The target is a STAS domain-containing protein from a Poribacteria bacterium.

Target sequence: MRGIPIEEGKVRANSQISIRHEGDIAIFDITGYLTDASESTLTEAYAEDAVQGAGKLLLNFERRSFITSSGFGEIIKLLWRIRDRGQVLRVAHPSNQVRNIFNTIGLSQSIGVFASEAAALEDF

Starting nanobody, numbered sequentially along its chain: QLQLVESGGGLVQAGGSMRLSCAASGSIAGNFMGWHRQAPGKQRELVAAIIGDIPFSDDSVKGRFTISRDNTKNTVYLQMNSLKVEDTAVYYCARIDIGRMRVDYWGQGTQVTVSS

Predicted starting complex, target first:
């Protein structure tokens, strides 16, 4: 069994995803716990026409952001969808938990992971 | 070459349960494994996947289907409960190359037919 350190926790009332657009980049600002059951999900955020039309996506984890196992499933589903459209994903400011998960399962080989939003946008 | 062989499909009444098995010809430990399905006239879609011991399922089957694996038998399972007519499809076992986000080995498929 390969342990993936995903923190299982209650969905916070103020967890949310905000969408910003910077040219051809759609930026998802993630606060709190990323889950499949919060007031917003990556699946719902991706449904916006402007997001689906962007060439590039950035997951920007705000401080103290975490993912649950169901939130990790949301990321896998996103990666599957963007592959079909030729979109490219980067991740900024992941917590140690998120970084460890990405490394353990090999996702860091398929997506760019950066220490900050500024670094993730550079040459994007 | 890794071979994946599905079994356990067939005819089942709506509300029923069924378990699919996928036997691999070699080790699948640590691999990204999945079940896809293709209904008549539709594109093949991911239904459930498992990376290590962490399972995921598509929203359309959430709470009803459970993927699991037994690494000592090199076998992946899909437990399907509360089956609906819209679950009728050919179900394919797959190994997913996570680095490329694409399937690198497909099984031959097993038909699941849910009757009302």
């Amino acid at each position: 069994m390969r342990g993936i350190p995903i923190e299982e926790g209650k969905v916070r009332a103020n967890s949310q995803i905000s969408i910003r657009h910077e040219g051809d980049i759609a930026i998802f600002d993630i606060t709190g716990y990323l889950t499949d059951a919060s007031e917003s999900t990556l699946t719902e955020a991706y449904a916006e026409d402007a997001v689906q039309g962007a060439g590039k996506l950035l997951l920007n984890f705000e401080r103290r952001s975490f993912i649950t196992s169901s939130g990790f499933g949301e990321i896998i589903k996103l990666l599957w969808r963007i592959r079909d459209r030729g979109q490219v994903l980067r991740v900024a400011h992941p917590s140690n938990q998120v970084r460890n998960i990405f490394n353990t399962i090999g996702l860091s080989q398929s997506i760019g992971v950066f220490a900050s939003e500024a670094a993730a946008l550079e040459d994007f | 070459q890794l071979q994946l062989v599905e079994s356990g499909g067939g005819l089942v009444q709506a509300g029923g349960s069924m378990r699919l098995s996928c036997a691999a010809s070699g080790s699948i430990a640590g691999n990204f494994m999945g079940w896809h399905r293709q209904a008549p006239g539709k594109q093949r879609e991911l239904v459930a996947a498992i990376i290590g011991d962490i399972p995921f399922s598509d929203d359309s089957v959430k709470g009803r289907f459970t993927i699991s694996r037994d690494n000592t038998k090199n076998t992946v399972y899909l437990q399907m409960n509360s089956l609906k007519v819209e679950d009728t499809a050919v179900y394919y076992c797959a190994r997913i190359d996570i680095g490329r986000m694409r399937v690198d080995y497909w099984g031959q498929g097993t038909q699941v037919t849910v009757s009302s």

All structures and binding outcomes here are computed predictions, not measurements.

Does the Phe56Tyr mutant retain less affinity for the target than its parent, the starting design? Yes, it is predicted to retain less. The binder's Phe56, in CDR2, rests against target Gly73 and Ile76, whereas the tyrosine version cannot be placed reliably on the target. A plausible reason is that the added hydroxyl fits poorly against this nonpolar stretch of helix. The parent stays.

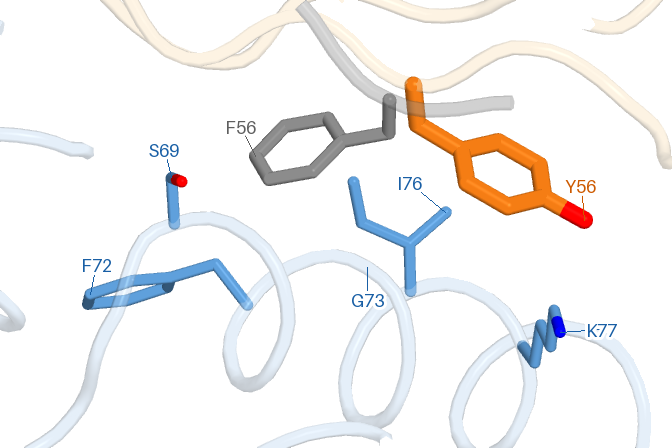
Phe56Tyr, with the old side chain in gray, the new one in orange, and target Ser69, Phe72, Gly73, Ile76 and Lys77 in blue. Here and below, any dashes link polar atoms that lie close in one sampled model; only those that persist from model to model count as bonds in the text.

Is the Ile51Leu mutant a poorer binder than the parent? No, it is modelled as an equivalent one. In CDR2, the binder's Ile51 touches target Ile105. Leucine keeps that contact and reaches target Phe72, while binder Ile54 picks up target Ser69. Either greasy side chain seems to suit the spot, but the extra contacts bring no clear benefit, and isoleucine remains.

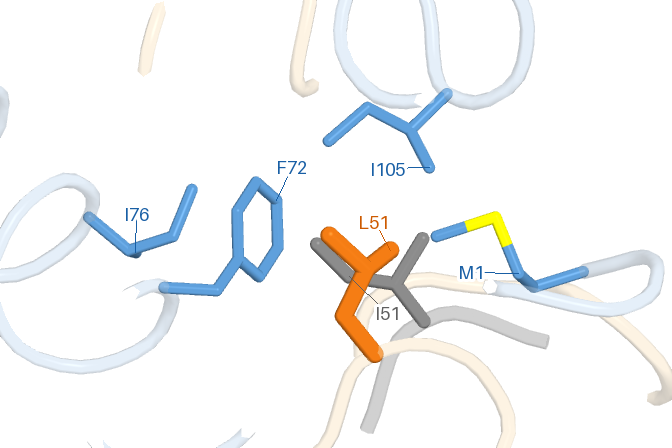
Ile51Leu beside target Phe72, Ile76 and Ile105.

Might a mutant with Asp53Leu and Met101Leu be expected to bind more poorly? No, predicted binding is similar. Binder position 53, in CDR2, has no lasting contact either way. In CDR3, Met101 lies against target Leu79, Trp80 and Arg83. Leucine trades Trp80 for target Ser110 and keeps the backbone hydrogen bond to Arg83, which looks like an even exchange. Neither swap is kept.

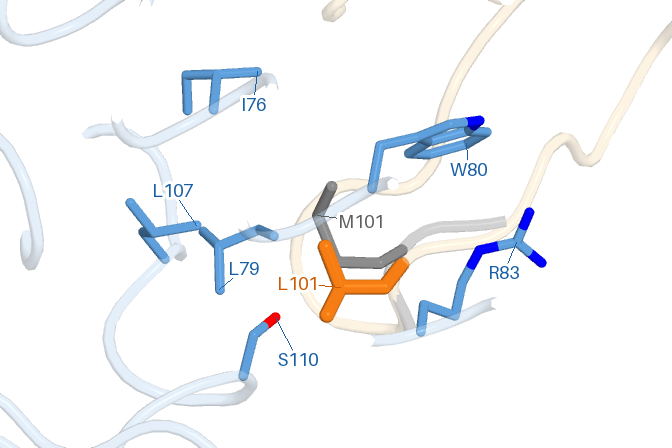
Met101Leu among target Leu79, Trp80, Arg83 and Ser110.

Suppose Asp53Ser and Phe56Ala go in together: would that be an upgrade for binding? No, the prediction is more of a wash. Binder position 53 still has no steady partner, and Ala56 touches target Gly73 and Ile76 as phenylalanine does. In this setting, then, a small nonpolar side chain can apparently stand in for the ring. The parent is unchanged.

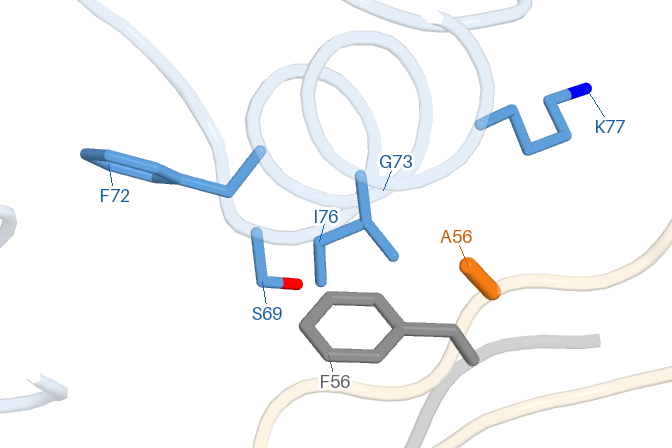
Phe56Ala beside target Gly73, Ile76 and Lys77.

Is Arg102Leu an upgrade? No, it is a predicted downgrade. The binder's Arg102, in CDR3, only grazes target Trp80 and Arg83, yet with leucine there the complex has no trustworthy arrangement. Such light contacts do not explain the loss, and the arginine stays.

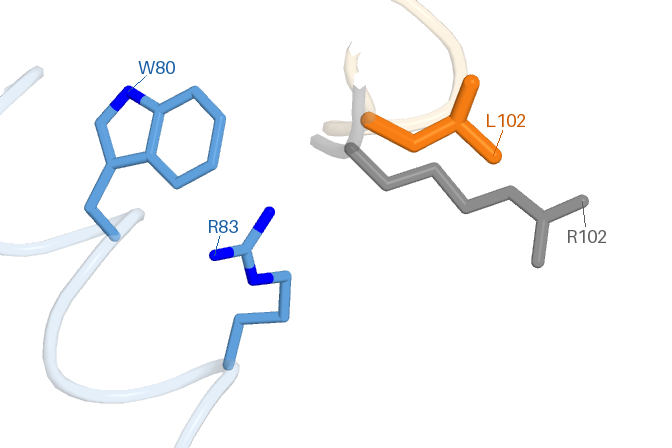
Arg102Leu near target Trp80 and Arg83.

Do Ser57Tyr and Asp97Asn make the association with the target less stable? Yes, the modelled association becomes less stable. The binder's Ser57, in CDR2, just brushes target Lys77, and its Asp97, in CDR3, makes no regular contact. The mutant has no dependable position on the target, so the added bulk, the lost charge or both could be responsible. Both swaps are dropped.

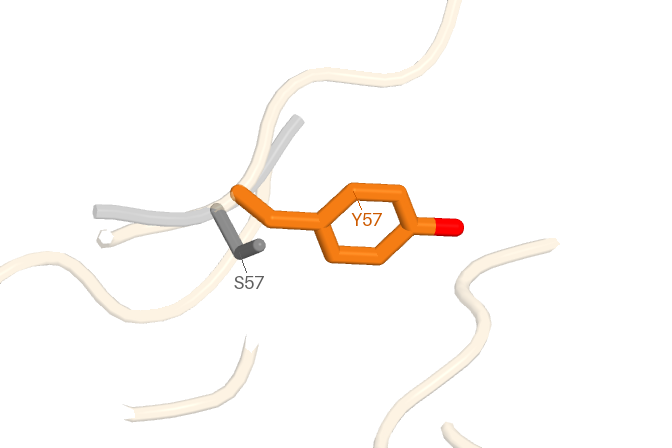
Ser57Tyr, with no target residue close enough to draw.

Does the mutant carrying Gly52Asn and Ser57Trp retain less affinity than the parent? Yes, its computed affinity is lower. In the parent's CDR2, Gly52 has no steady contact and Ser57 skims target Lys77. Both swaps add bulk, and where the mutant sits becomes uncertain. A large ring at 57 again accompanies a loss, though the pairing leaves the cause open. The parent stands.

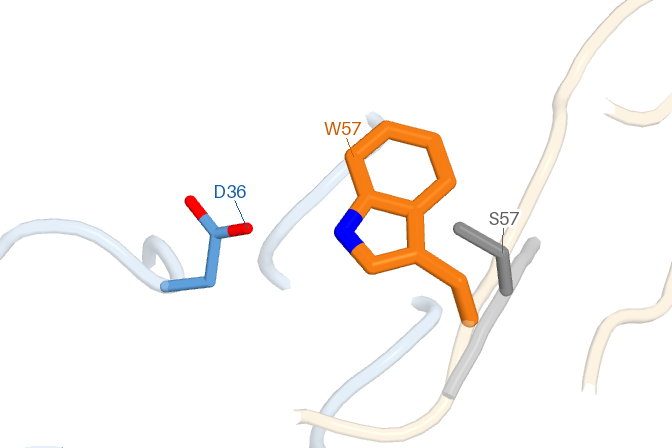
Ser57Trp near target Asp36.

Is the mutant with Asn31Gln and Pro55Thr a poorer binder than the parent? No, it is predicted to be a better one. Neither binder position, 31 in CDR1 or 55 in CDR2, touches the target consistently before or after, so the contacts offer no explanation. Replacing a rigid proline might let CDR2 settle differently, but neither swap can claim the credit alone. Both pass into the new parent.

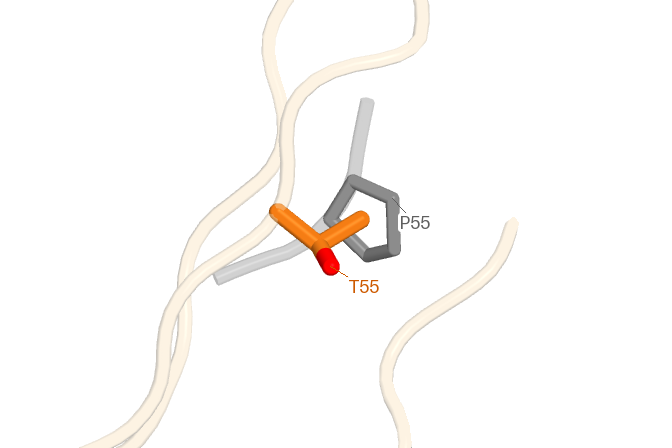
Pro55Thr, with no target residue near enough to show.

Might the Phe32Leu mutant be expected to bind more poorly? No, it is expected to bind better. In the current parent, Phe32 of CDR1 leans on target Ile76. The smaller leucine gives up that contact, while binder Asp53 gains a backbone hydrogen bond to target Ser69. Removing the ring may allow CDR2 to seat more comfortably, so a lost contact need not be a cost. Leu32 joins the parent.

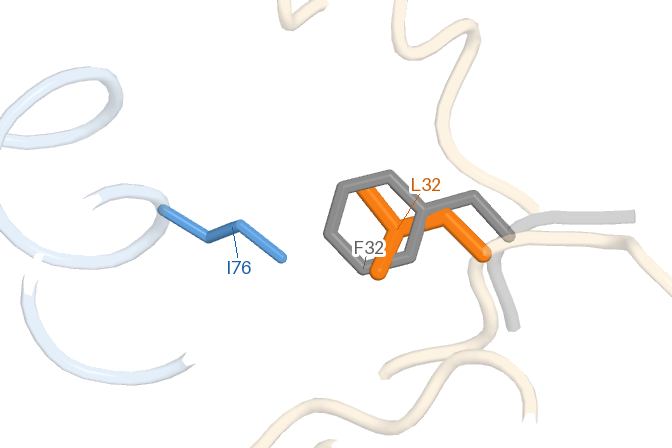
Phe32Leu near target Ile76.

Suppose this parent takes on Phe56Tyr and Arg100Asn: would that be an upgrade? No, it comes out as a computed downgrade. The binder's Phe56 now meets target Gly73, Ile76 and Lys77, and tyrosine loses Ile76. The hydrogen bonds from binder Asp53 to target Ser69 and from binder Lys62 to the backbone of target Asp36 also disappear. Position 100, in CDR3, only grazes target Arg83 either way. Tyrosine is the likelier culprit, given its earlier showing alone, and neither swap is kept.

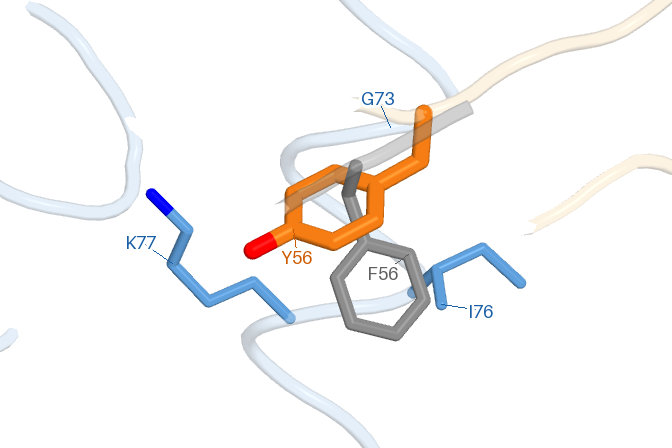
Phe56Tyr beside target Gly73, Ile76 and Lys77.

Is Phe56Gly an upgrade? No, it is a large predicted downgrade. Glycine removes the binder side chain that covers target Gly73, Ile76 and Lys77, and no convincing bound arrangement remains. Alanine is tolerated in an earlier double mutant, so the missing ring may not be the whole story: glycine also lacks alanine's methyl group and loosens the backbone. Phe56 stays.

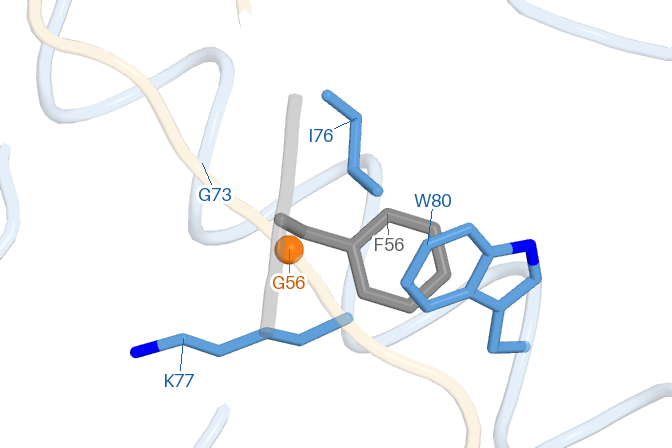
Phe56Gly with target Gly73, Ile76, Lys77 and Trp80.

Does Ile54Asp make the association less stable? Yes, it is predicted to be far less stable. The binder's Ile54, in CDR2, nestles against target Phe72 and Ile105. With aspartate, the nanobody docks differently, and Asp54 lies against target Lys77 and Trp80 and forms a salt bridge with target Arg81. The original oily patch probably cannot accommodate a charge, and the new salt bridge does not make up the difference. The swap is discarded.

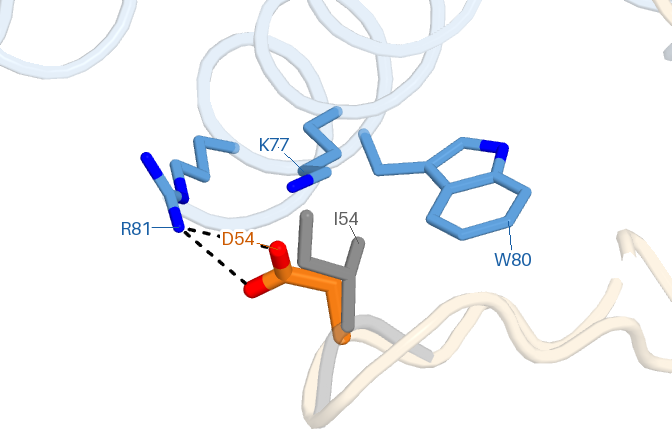
Ile54Asp, with the old binder laid onto the new pose, beside target Lys77, Trp80 and Arg81.

Does the mutant with Asp53Pro and Ile54Val retain less affinity than the parent? Yes, it is modelled to retain less. The binder's Pro53 hardly reaches target Ser69, and the backbone hydrogen bond is gone, perhaps because proline has no amide hydrogen to donate. Binder Val54, a carbon shorter than isoleucine, keeps target Phe72 but loses Ile105. Either loss could matter, and the parent is retained.

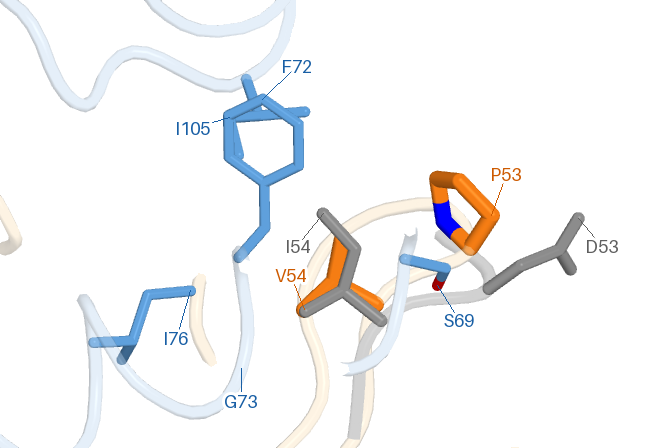
Asp53Pro and Ile54Val with target Ser69, Phe72 and Ile105.

Is the Gly52Leu mutant a poorer binder than the parent? No, it is predicted to be a far better one. Where the binder's Gly52 has no steady contact, leucine reaches target Ile105, probably extending the hydrophobic cover that CDR2 gives that residue. Over in CDR3, Arg102 gains a salt bridge with target Asp84, while Met101 loses its backbone hydrogen bond to target Arg83. One swap thus alters contacts in two loops, and this mutant becomes the parent.

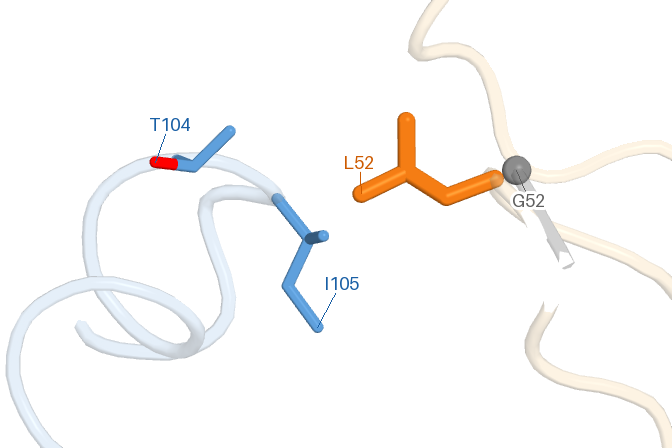
Gly52Leu beside target Thr104 and Ile105.

Might Ser57Arg with Arg102Val be expected to weaken binding? Yes, much poorer binding is expected. In this parent, Ser57 makes a backbone hydrogen bond to target Lys77, and Arg102 lies along target Arg83, bonds to its backbone and pairs with Asp84. In the mutant, Arg57 has no stable contact and Val102 scarcely meets Arg83, having no means to replace arginine's polar bonds. Binder Ile98 also leaves target Gly106 and Leu107, although Leu52 gains target Thr104. Both swaps may contribute, and both are dropped.

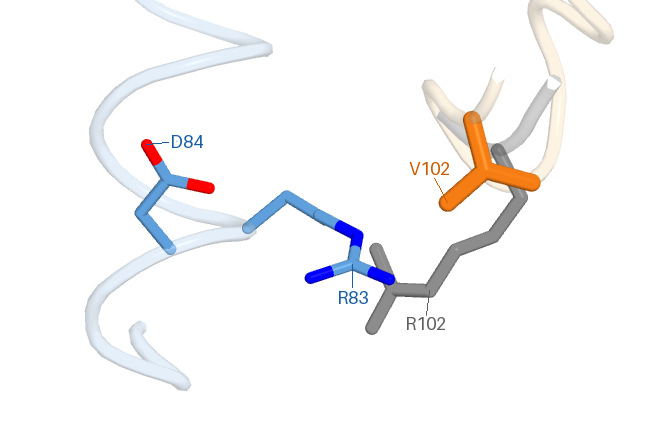
Arg102Val near target Arg83 and Asp84.

Suppose Ser57Asn and Met101Thr are swapped in: would binding improve? No, the prediction is a steep downgrade. Binder Asn57 loses the hydrogen bond to target Lys77. Binder Thr101, shorter and more polar than methionine, keeps target Trp80 and Arg83 and restores the backbone bond to Arg83, but misses Leu79. The links from binder Asp53 to target Ser69 and from binder Arg102 to target Asp84 also break. The damage spans both loops and cannot be assigned to one swap. The parent stays.

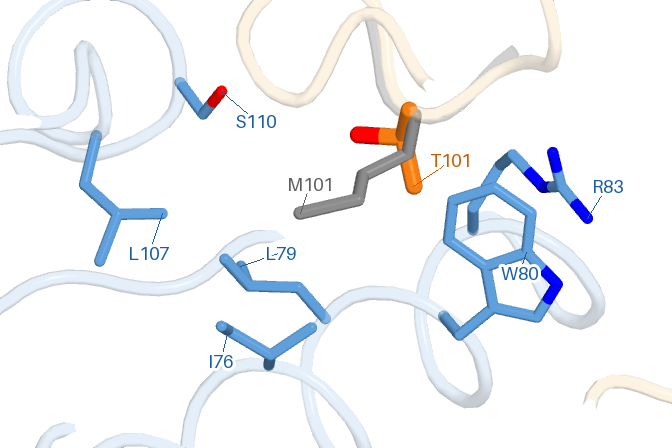
Met101Thr among target Leu79, Trp80 and Arg83.

Is Phe56Tyr, alone on the current parent, an upgrade? No, it is a severe downgrade in modelled binding. The binder's ring keeps target Lys77 but slips off Gly73 and Ile76. Binder Ser57 and Asp59 lose their hydrogen bond and salt bridge to Lys77, and binder Lys62 loses its bond to the backbone of target Asp36. Leu52 does reach target Thr104, but one hydroxyl appears enough to unsettle a whole network of neighbors. Phenylalanine remains.

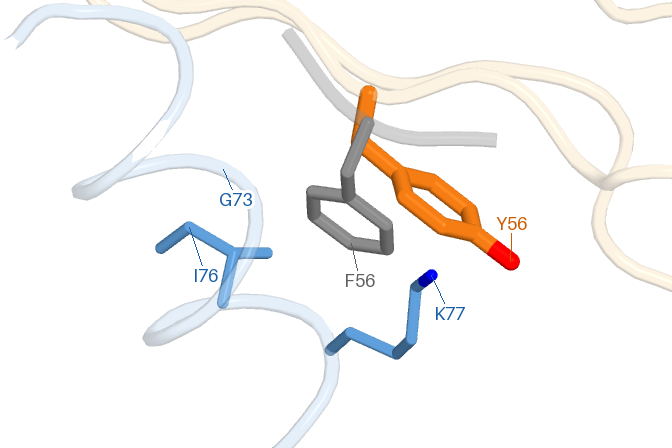
Phe56Tyr alongside target Gly73, Ile76 and Lys77.

Does Ile96Trp make the association less stable? Yes, its computed stability falls sharply. Both side chains at this CDR3 position touch target Trp80. With tryptophan, however, binder Met101 loses Trp80, binder Asp53 loses its bond to target Ser69, and the charge of binder Arg102 no longer sits near target Arg83. Separating like charges should help, if anything, so the likelier explanation is that the large ring crowds out useful contacts. Ile96 is kept.

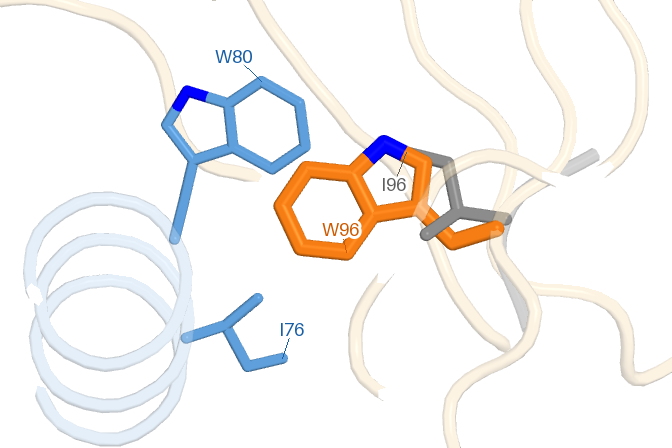
Ile96Trp beside target Ile76 and Trp80.

Does the mutant with Ser57His and Ile98Leu retain less affinity than the parent? Yes, it is predicted to retain far less. Binder His57 lets go of target Lys77. In CDR3, Leu98 holds target Ile105 and Leu107 but loses Gly106, possibly because it branches differently from isoleucine. Binder Met101 regains its backbone bond to target Arg83, while Arg102 draws its charge away from Arg83 and loses the salt bridge to Asp84. The effects of the two swaps cannot be separated, and neither is adopted.

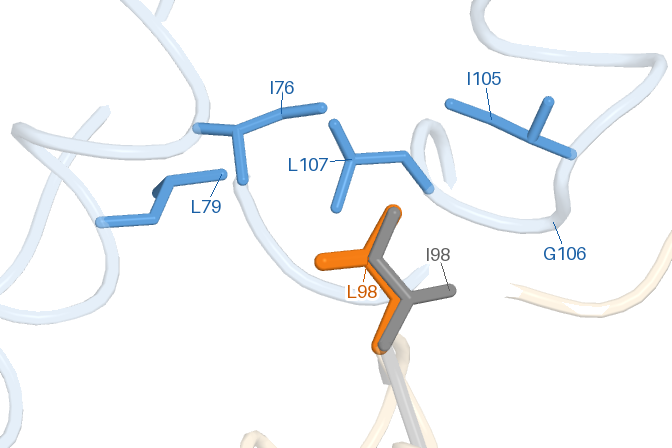
Ile98Leu beside target Ile105, Gly106 and Leu107.

The best design overall carries Asn31Gln, Phe32Leu, Gly52Leu and Pro55Thr. It is predicted to bind far better than the starting nanobody, and its interface is modelled with confidence.

Final sequence: QLQLVESGGGLVQAGGSMRLSCAASGSIAGQLMGWHRQAPGKQRELVAAIILDITFSDDSVKGRFTISRDNTKNTVYLQMNSLKVEDTAVYYCARIDIGRMRVDYWGQGTQVTVSS

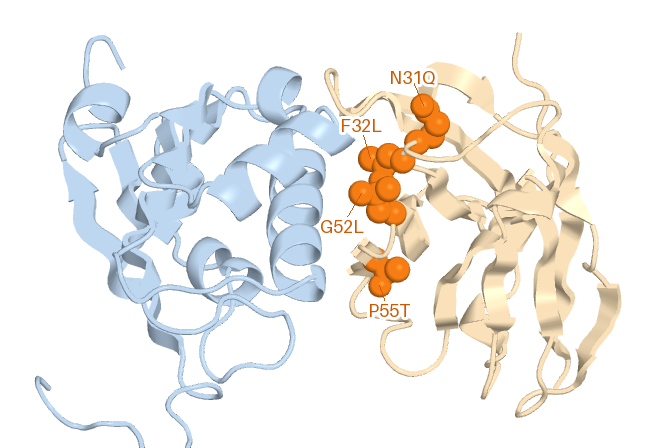
The whole final complex, with the target in pale blue, the binder in pale orange and the side chains that differ from the start as orange spheres.

For this target, the predictions favor a binder that covers the patch around Phe72, Ile105, Gly106 and Leu107 with aliphatic side chains. That means isoleucine or leucine at binder position 51, leucine at 52, and isoleucine at 54 and 98. Target Trp80 is a second anchor, surrounded by the binder's Ile96 and Met101 and its framework residues His36 and Leu46. Binder position 56 is best served by a nonpolar side chain against target Gly73 and Ile76, with phenylalanine the best supported.

The favored polar contacts run from binder Ser57 and Asp59 to target Lys77, from binder Lys62 to target Asp36, from the backbone of binder Asp53 to target Ser69, and from binder Arg102 to target Arg83 and Asp84. Away from direct contact, the predictions also prefer the binder's Leu32 and its Gln31 and Thr55 pair.

They argue against tyrosine or glycine at binder position 56, a negative charge at 54, a bulky ring at 96 and a hydrophobic replacement for Arg102. Proline at 53 with valine at 54 is also disfavored. Ser57 is probably best left alone, since every mutant that replaces it fares worse, though always in the company of a second swap.